Scientist: The target is a DUF5329 domain-containing protein from Gammaproteobacteria: MTKYLAIILALYSTLLPPSLHANSPGKEIDHLINFVSSSECTFIRNDSEYSSSDAVKHMNKKYQYFSSKIYSAEEFIELSATKSTFSGKPYHIKCKNQPAQKSQSWLLNELARYREAVRLEAENTQPAEENKQKG

The starting nanobody, numbered sequentially along its chain, is: EVQLVESGGGLVQPGRSLTLSCAASGFDFSKYVMTWYRQAPGKQRELVAFIMGGLPEYADSVKGRFTISRDNAKNSIYLQMNSLRPEDTALYYCAAIKKAPVVREEDIDYWGQGTQVTVSS

The two are predicted to dock like this:
């Protein structure tokens, strides 16, 4: 009984579809923009400091400009938020009570955290067969 | 045939102003980042400015003095150069590059012939 029950649960786990809503590049990119907007961190470009609202404006301008080359959140980070298009110099962020760090690393870490949260939510809303009513 | 034609160079005294123009033809202007480079005598060519999605970028040595602008109706870019200094003396090039994460000289697709700017008393 326990042996067959474990096999059945494993089969159901492997048949669960991935969540399309949380894995879409557009939703991931929107999440990252909101993460920057709400961060209250200082953003450093070419040794100058900017507010989070200025960073969002700058990031959105680069996003719009490179939109034909951005098909993933990783490409969004690389093209819009990683380094100066002029100098190649990495962008940095300084948040309260934390050392300055590269903006690329900070956003990649948040992307990974967001994807894990989405995976866990899909697991919680689709245990075995009971949550298939979502499209 | 692709053409980038610079104009507006000349001899001026320190502290004066010039406006450079670059007219582009023969390619889809909307798909390119338009840039200004300069090469001073005995120096390597350096990126001066470009404009990307309404966001201009400048070399530190010209920030606050130079302004790049773009006129899509005329397929042209401009460089307004104020408060000119002798170290601004150079051959100024218009150049076109496809969108990239960093503007690199080695990736430039099209170059103009250049226009000479000489700042001397």
């Amino acid at each position: 009984m326990t042996k067959y029950l474990a096999i059945i649960l494993a089969l159901y786990s492997t048949l669960l579809p991935p969540s399309l809503h949380a894995n879409s590049p557009g939703k991931e990119i929107d999440h990252l923009i909101n993460f920057v907007s709400s961060s209250e961190c200082t953003f450093i470009r070419n040794d100058s400091e900017y507010s989070s609202s200025d960073a969002v404006k700058h990031m959105n301008k680069k996003y719009q400009y490179f939109s034909s080359k951005i098909y993933s959140a990783e490409e969004f980070i690389e093209l819009s938020a990683t380094k100066s298009t002029f100098s190649g110099k990495p962008y940095h962020i300084k948040c309260k009570n934390q050392p300055a760090q590269k903006s690329q690393s900070w956003l990649l870490n948040e992307l990974a955290r967001y994807r894990e949260a989405v995976r866990l939510e899909a697991e919680n809303t689709q245990p075995a067969e009971e949550n298939k009513q979502k499209g | 045939e692709v053409q980038l034609v610079e104009s507006g160079g000349g001899l001026v005294q320190p502290g004066r102003s010039l406006t450079l123009s670059c007219a582009a033809s023969g390619f889809d202007f909307s798909k390119y980042v338009m840039t200004w480079y300069r090469q001073a005598p005995g120096k390597q060519r350096e990126l001066v400015a470009f404009i990307m999605g309404g966001l201009p970028e400048y070399a530190d040595s010209v920030k606050g003095r130079f302004t790049i602008s773009r006129d899509n109706a005329k397929n042209s870019i401009y460089l307004q150069m104020n408060s000119l200094r002798p170290e601004d003396t150079a051959l100024y090039y218009c150049a076109a590059i496809k969108k990239a994460p960093v503007v690199r000289e080695e990736d430039i697709d099209y170059w103009g012939q250049g226009t000479q700017v000489t700042v001397s008393s």

Colleague: All structures and binding effects here are computed, and would need experiments to confirm them.

Scientist: The first trial changes the binder's CDR3. Is Pro101Ile + Val103Ile worse at binding than the start?

Colleague: No, it's predicted to be better, and becomes the reference, the design to beat. Both positions keep their backbone hydrogen bonds to target Thr85. Ile101 reaches target Lys83 as well as Leu79, and Ile103 adds packing against Thr85. The extra nonpolar contact may outweigh binder Lys99's lost hydrogen bond to target Tyr65, though neither change can be credited alone.

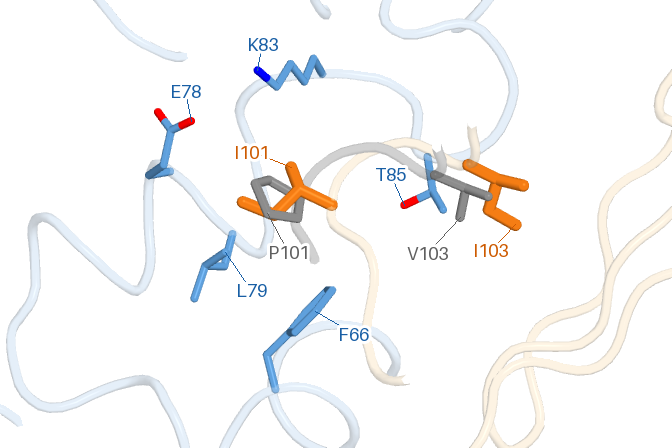
Pro101Ile + Val103Ile near target Leu79, Lys83 and Thr85, with old side chains gray, new ones orange and target residues blue. Dashes in these pictures mark polar contacts in a single prediction; a bond that most other predictions lack is treated as absent in the text.

Scientist: Summarise the binding consequence of Glu57Lys + Ala59Leu in CDR2.

Colleague: Greatly reduced binding is predicted, with no reliable bound arrangement. In the reference, Glu57 hydrogen-bonds to target His58 and Ala59 rests against target Phe86. Reversing the charge could disrupt that bond, or leucine could crowd the ring.

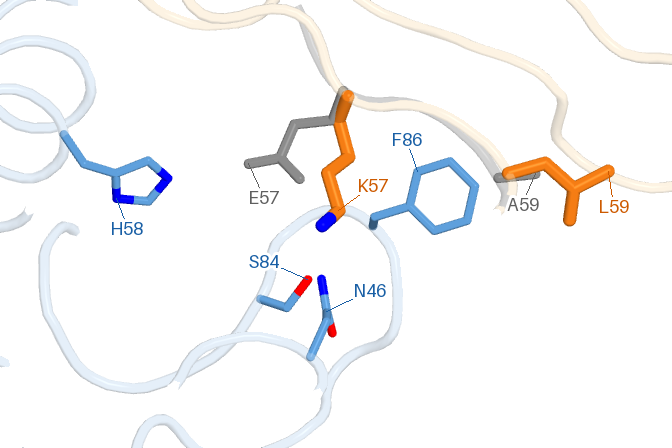
Glu57Lys + Ala59Leu laid onto the reference pose, near target His58 and Phe86.

Scientist: Is Val33Tyr + Ala100Tyr likely to strengthen binding?

Colleague: No, it probably weakens it greatly. Val33 in CDR1 meets target Tyr65 through packing and a backbone hydrogen bond, while Ala100 in CDR3 grazes target Phe66 and Thr85. There may be no room for large rings, but the variant's placement is too uncertain to tell.

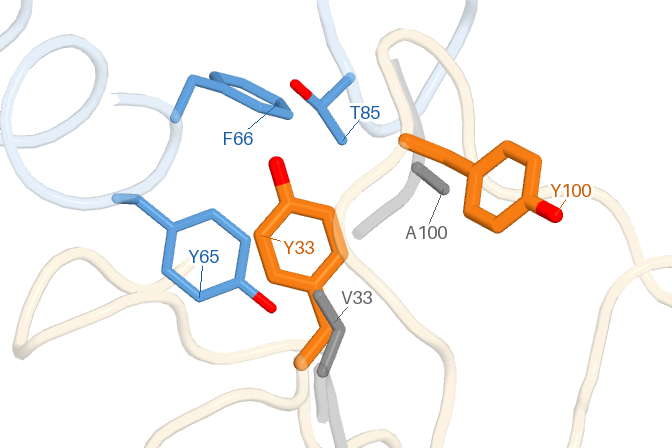
Val33Tyr + Ala100Tyr with target Tyr65, Phe66 and Thr85.

Scientist: Is Gly53Trp + Tyr58Val, in CDR2, worse at binding than the reference?

Colleague: Yes, it's predicted to be worse. Trp53 lies against target Tyr65, which glycine only brushed, and binder position 58 stays at the fringe of target Phe86. Binder Met52 and Ile101 also gain packing against target Thr85 and Phe66, respectively, so the contacts don't explain the decline.

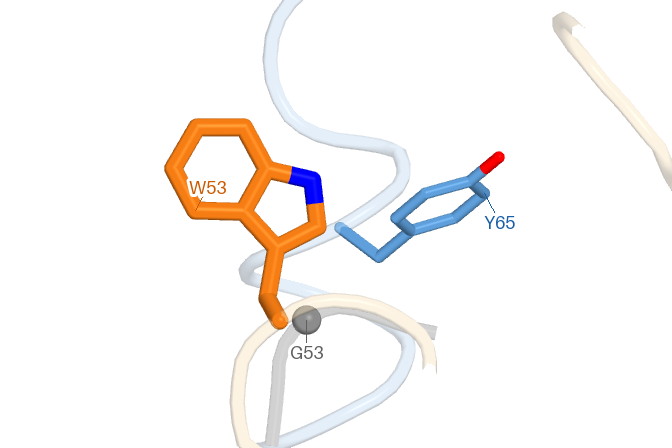
Gly53Trp beside target Tyr65.

Scientist: What does Leu55Phe + Lys99Asp do to binding?

Colleague: Predicted binding is essentially unaltered, so the reference stays. Phe55 in CDR2 covers target His58 and Lys61 as leucine did. In CDR3, Asp99 forms a salt bridge with target Lys69, but gives up lysine's contact with target Tyr65 and hydrogen bond to Ser68. Binder Met52 also loses target Phe66. The gains and losses may cancel.

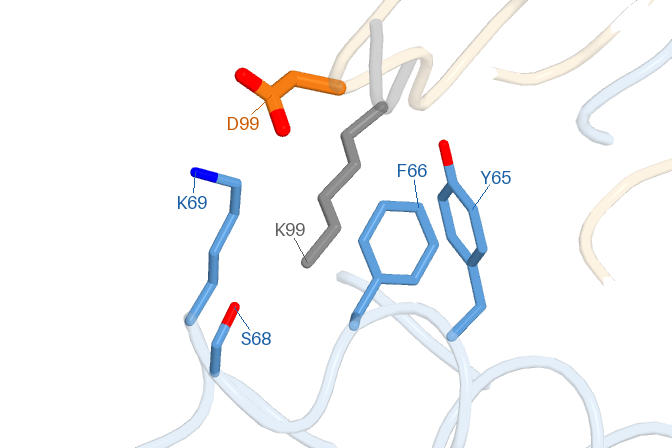
Lys99Asp with target Tyr65, Ser68 and Lys69.

Scientist: Is Lys31Ile + Glu57Tyr likely to strengthen binding?

Colleague: No, it's expected to weaken it sharply, and no dependable complex emerges. Lys31 in CDR1 bonds to target Tyr65 through its backbone, which isoleucine could in principle preserve. Glu57, the partner of target His58, has now been replaced in two poor variants. That suggests its carboxylate matters, although neither trial isolates it.

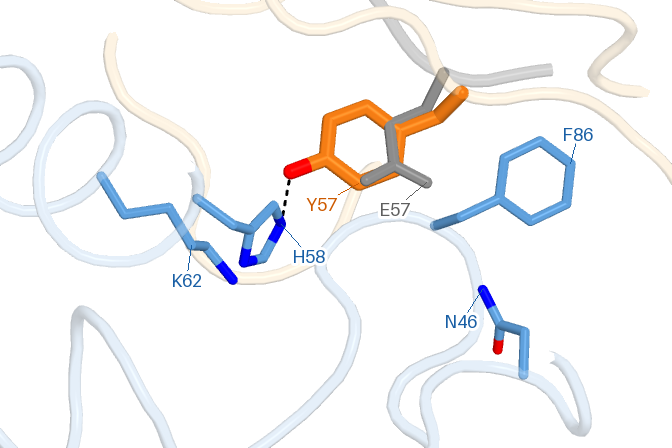
Glu57Tyr with target Asn46, His58, Lys62 and Phe86.

Scientist: Does Val33Ala + Ile103Arg bind worse than the reference?

Colleague: Yes, far worse in the prediction, with no trustworthy placement on the target. Alanine trims the side chain that leaned on target Tyr65, while arginine puts a long, charged group where isoleucine met target Thr85. Either could spoil the nonpolar packing.

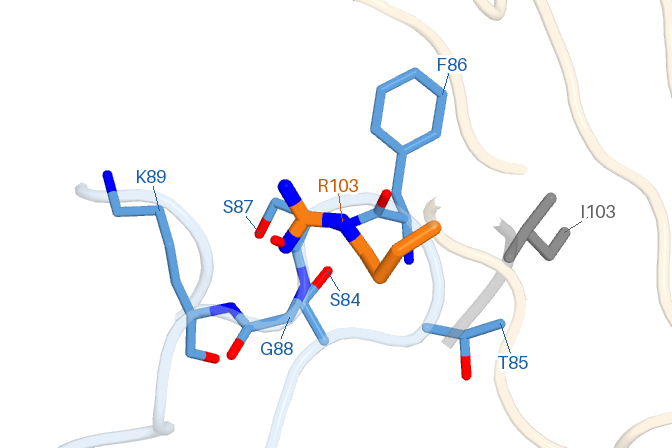
Ile103Arg laid onto the reference pose, beside the target stretch from Ser84 to Lys89.

Scientist: Summarise the effect of Ile101Trp alone.

Colleague: Reduced binding is predicted. Tryptophan keeps the contact with target Leu79 and the backbone bond to Thr85, but trades target Lys83 for Phe66. Its broad, rigid ring may fit this spot less well than a compact branched side chain.

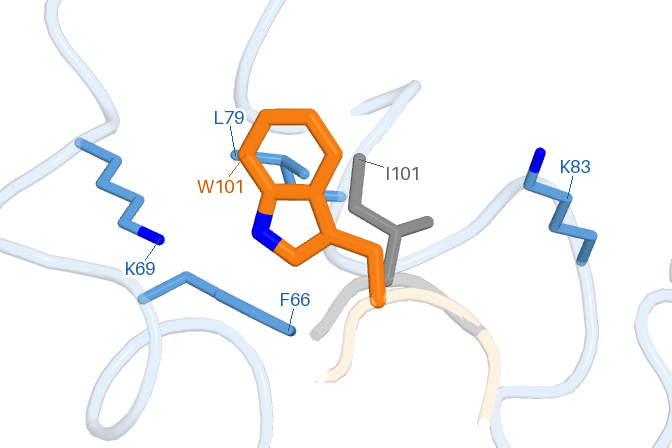
Ile101Trp with target Phe66, Leu79 and Lys83.

Scientist: Is Tyr32Trp + Leu55Asp likely to improve binding?

Colleague: No, it probably weakens it. Trp32 in CDR1 loses a marginal contact with target Tyr65. Asp55 keeps target Lys61 but leaves His58, which also loses its bond to binder Glu57. Target Phe66 swaps binder Met52 for Ile101, and binder Lys98 gains a backbone bond to Tyr65. Since leucine and phenylalanine both cover His58, a short, charged residue may be a poor substitute at 55.

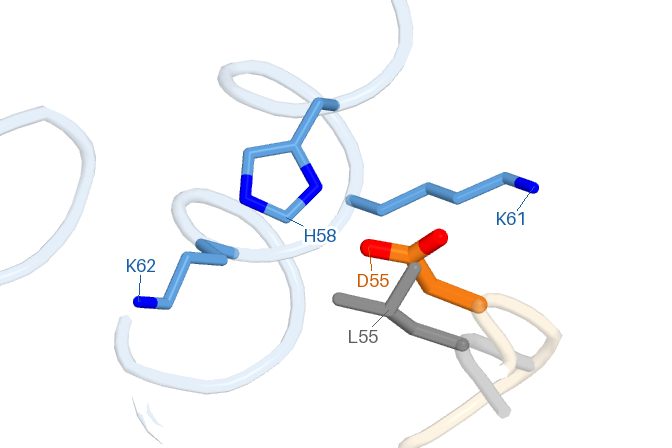
Leu55Asp with target His58, Lys61 and Lys62.

Scientist: Is Tyr32Met + Tyr58Val worse at binding than the reference?

Colleague: No, it's computed to be better, and both changes carry forward. Met32 gives up tyrosine's faint touch on target Tyr65, and Val58 still only skims target Phe86. Nearby, binder Leu55 gains target Lys62, while binder Glu57 moves its hydrogen bond from target His58 to Asn46 and settles against Phe86. The benefit may therefore be indirect. Tyr58Val also appeared in a poorer variant, so it guarantees no gain.

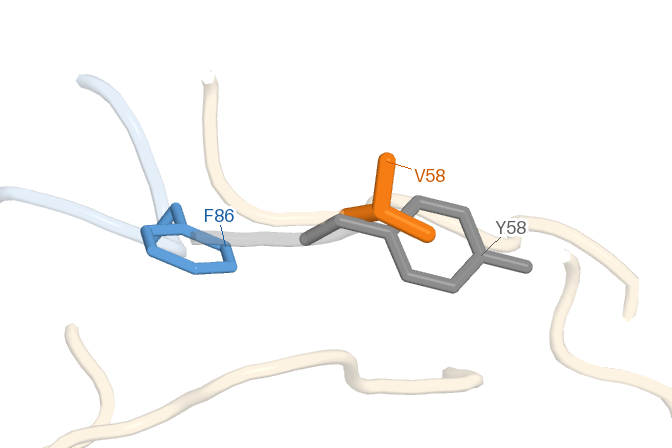
Tyr58Val beside target Phe86.

Scientist: What is the binding consequence of Lys99Tyr + Ile101Ser?

Colleague: Modelled binding is about the same, and the reference stands. Lys99 now only brushes target Tyr65 and Ser68, whereas tyrosine lies against Phe66 and Lys69. Ser101 keeps the backbone bond to target Thr85 but loses Leu79, and binder Lys63 loses its bond to target Tyr50. Packing gained at 99 may offset those losses.

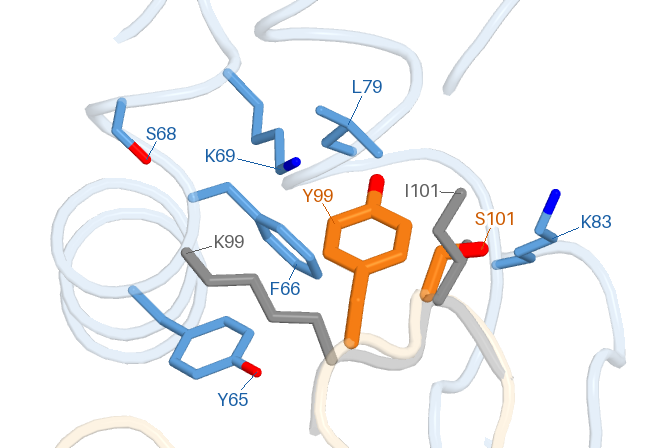
Lys99Tyr + Ile101Ser with target Phe66, Lys69 and Leu79.

Scientist: Is Ile101Arg + Ile103Val likely to strengthen binding?

Colleague: No, it probably weakens it. Arg101 adds a salt bridge to target Glu78 and retains Leu79, and both backbone bonds to target Thr85 survive. However, the shorter Val103 loses its packing against Thr85. Pairing charges costs them some of their hydration, so the bridge may repay too little.

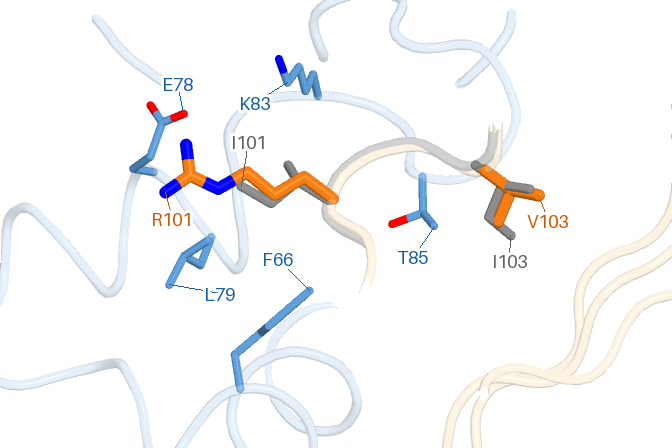
Ile101Arg + Ile103Val with target Glu78, Leu79 and Thr85.

Scientist: Does Ile101Pro + Ile103Val bind worse than the reference?

Colleague: Yes, restoring these starting residues is predicted to be far worse. The contact with target Leu79 and both bonds to Thr85 remain, but position 103 again loses its packing. Farther away, binder Gly54 and Leu55 lose target Lys61, and binder Lys63 loses a bond to target Ser48. This suggests CDR3 influences how the whole binder sits. Only position 101 differs from the previous trial, so alongside Val103, proline fares worse than arginine.

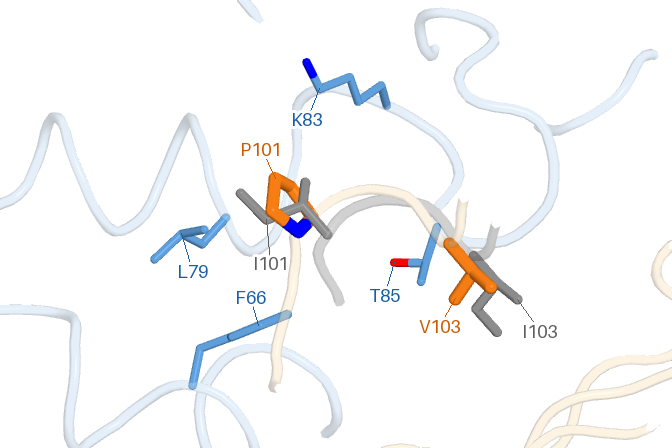
Ile101Pro + Ile103Val with target Leu79, Lys83 and Thr85.

Scientist: Summarise what Gly54Glu + Val102Trp does to binding.

Colleague: Predicted binding falls steeply, leaving no convincing bound structure. Gly54 in CDR2 makes a backbone hydrogen bond to target Lys61, and Val102 in CDR3 nestles against target Lys83 and Gly88. Glutamate might restrict a backbone shape that glycine allows, or tryptophan might be too bulky for the target loop.

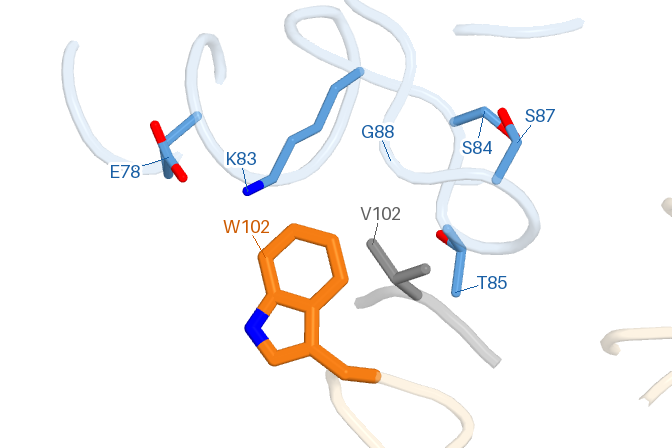
Val102Trp with target Lys83, Thr85 and Gly88.

Scientist: Is Pro56Thr likely to strengthen binding?

Colleague: Yes, that's the prediction, and it becomes the reference. Neither residue at this CDR2 position keeps a lasting contact with the target. Hydrogen bonds from binder Gly54 to target Lys61 and binder Glu57 to target Asn46 disappear, so the contacts don't explain the gain. Removing proline's ring may let the loop relax.

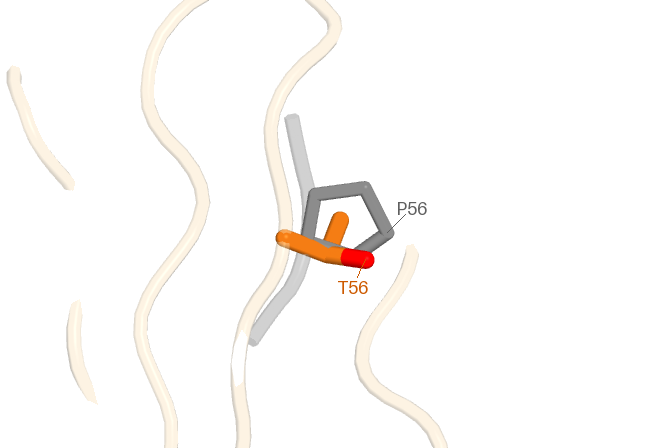
Pro56Thr, with no target residue close enough to be drawn.

Scientist: Which design comes out best overall?

Colleague: The one carrying Tyr32Met + Pro56Thr + Tyr58Val + Pro101Ile + Val103Ile. It has a confidently modelled interface and is predicted to bind far better than the start: EVQLVESGGGLVQPGRSLTLSCAASGFDFSKMVMTWYRQAPGKQRELVAFIMGGLTEVADSVKGRFTISRDNAKNSIYLQMNSLRPEDTALYYCAAIKKAIVIREEDIDYWGQGTQVTVSS

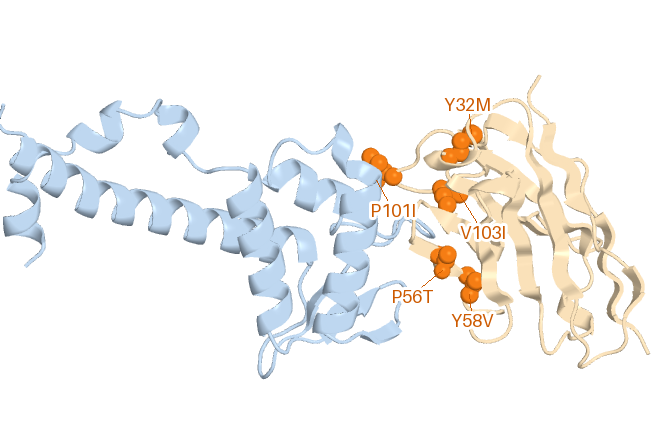
The final complex, with the target pale blue, the binder pale orange and side chains that differ from the start as orange spheres.

Scientist: What does this target want from a binder?

Colleague: The predictions favor moderately sized nonpolar side chains in CDR3: Ile101 on target Leu79, Val102 on Lys83 and Gly88, and Ile103 on Thr85, with backbone bonds from 101 and 103 to that threonine. Serine at 101 is tolerated alongside Tyr99.

Binder Leu47, Phe50 and Ala59 surround target Phe86. On the target's helical face, binder Met52 covers Lys62, Tyr65 and Phe66, while binder Lys99 and the backbone of Lys31 meet Tyr65. Position 55 appears to need a hydrophobic residue, leucine or phenylalanine, against target His58 and Lys61. Outside the main contacts, the predictions favor binder Thr56, and Met32 together with Val58.

They argue against tryptophan or proline at 101. More tentatively, because the changes come in pairs, they disfavor replacing binder Val33, Gly54 or Glu57, putting large rings at 53, 100 or 102, placing aspartate at 55, and using valine or arginine at 103.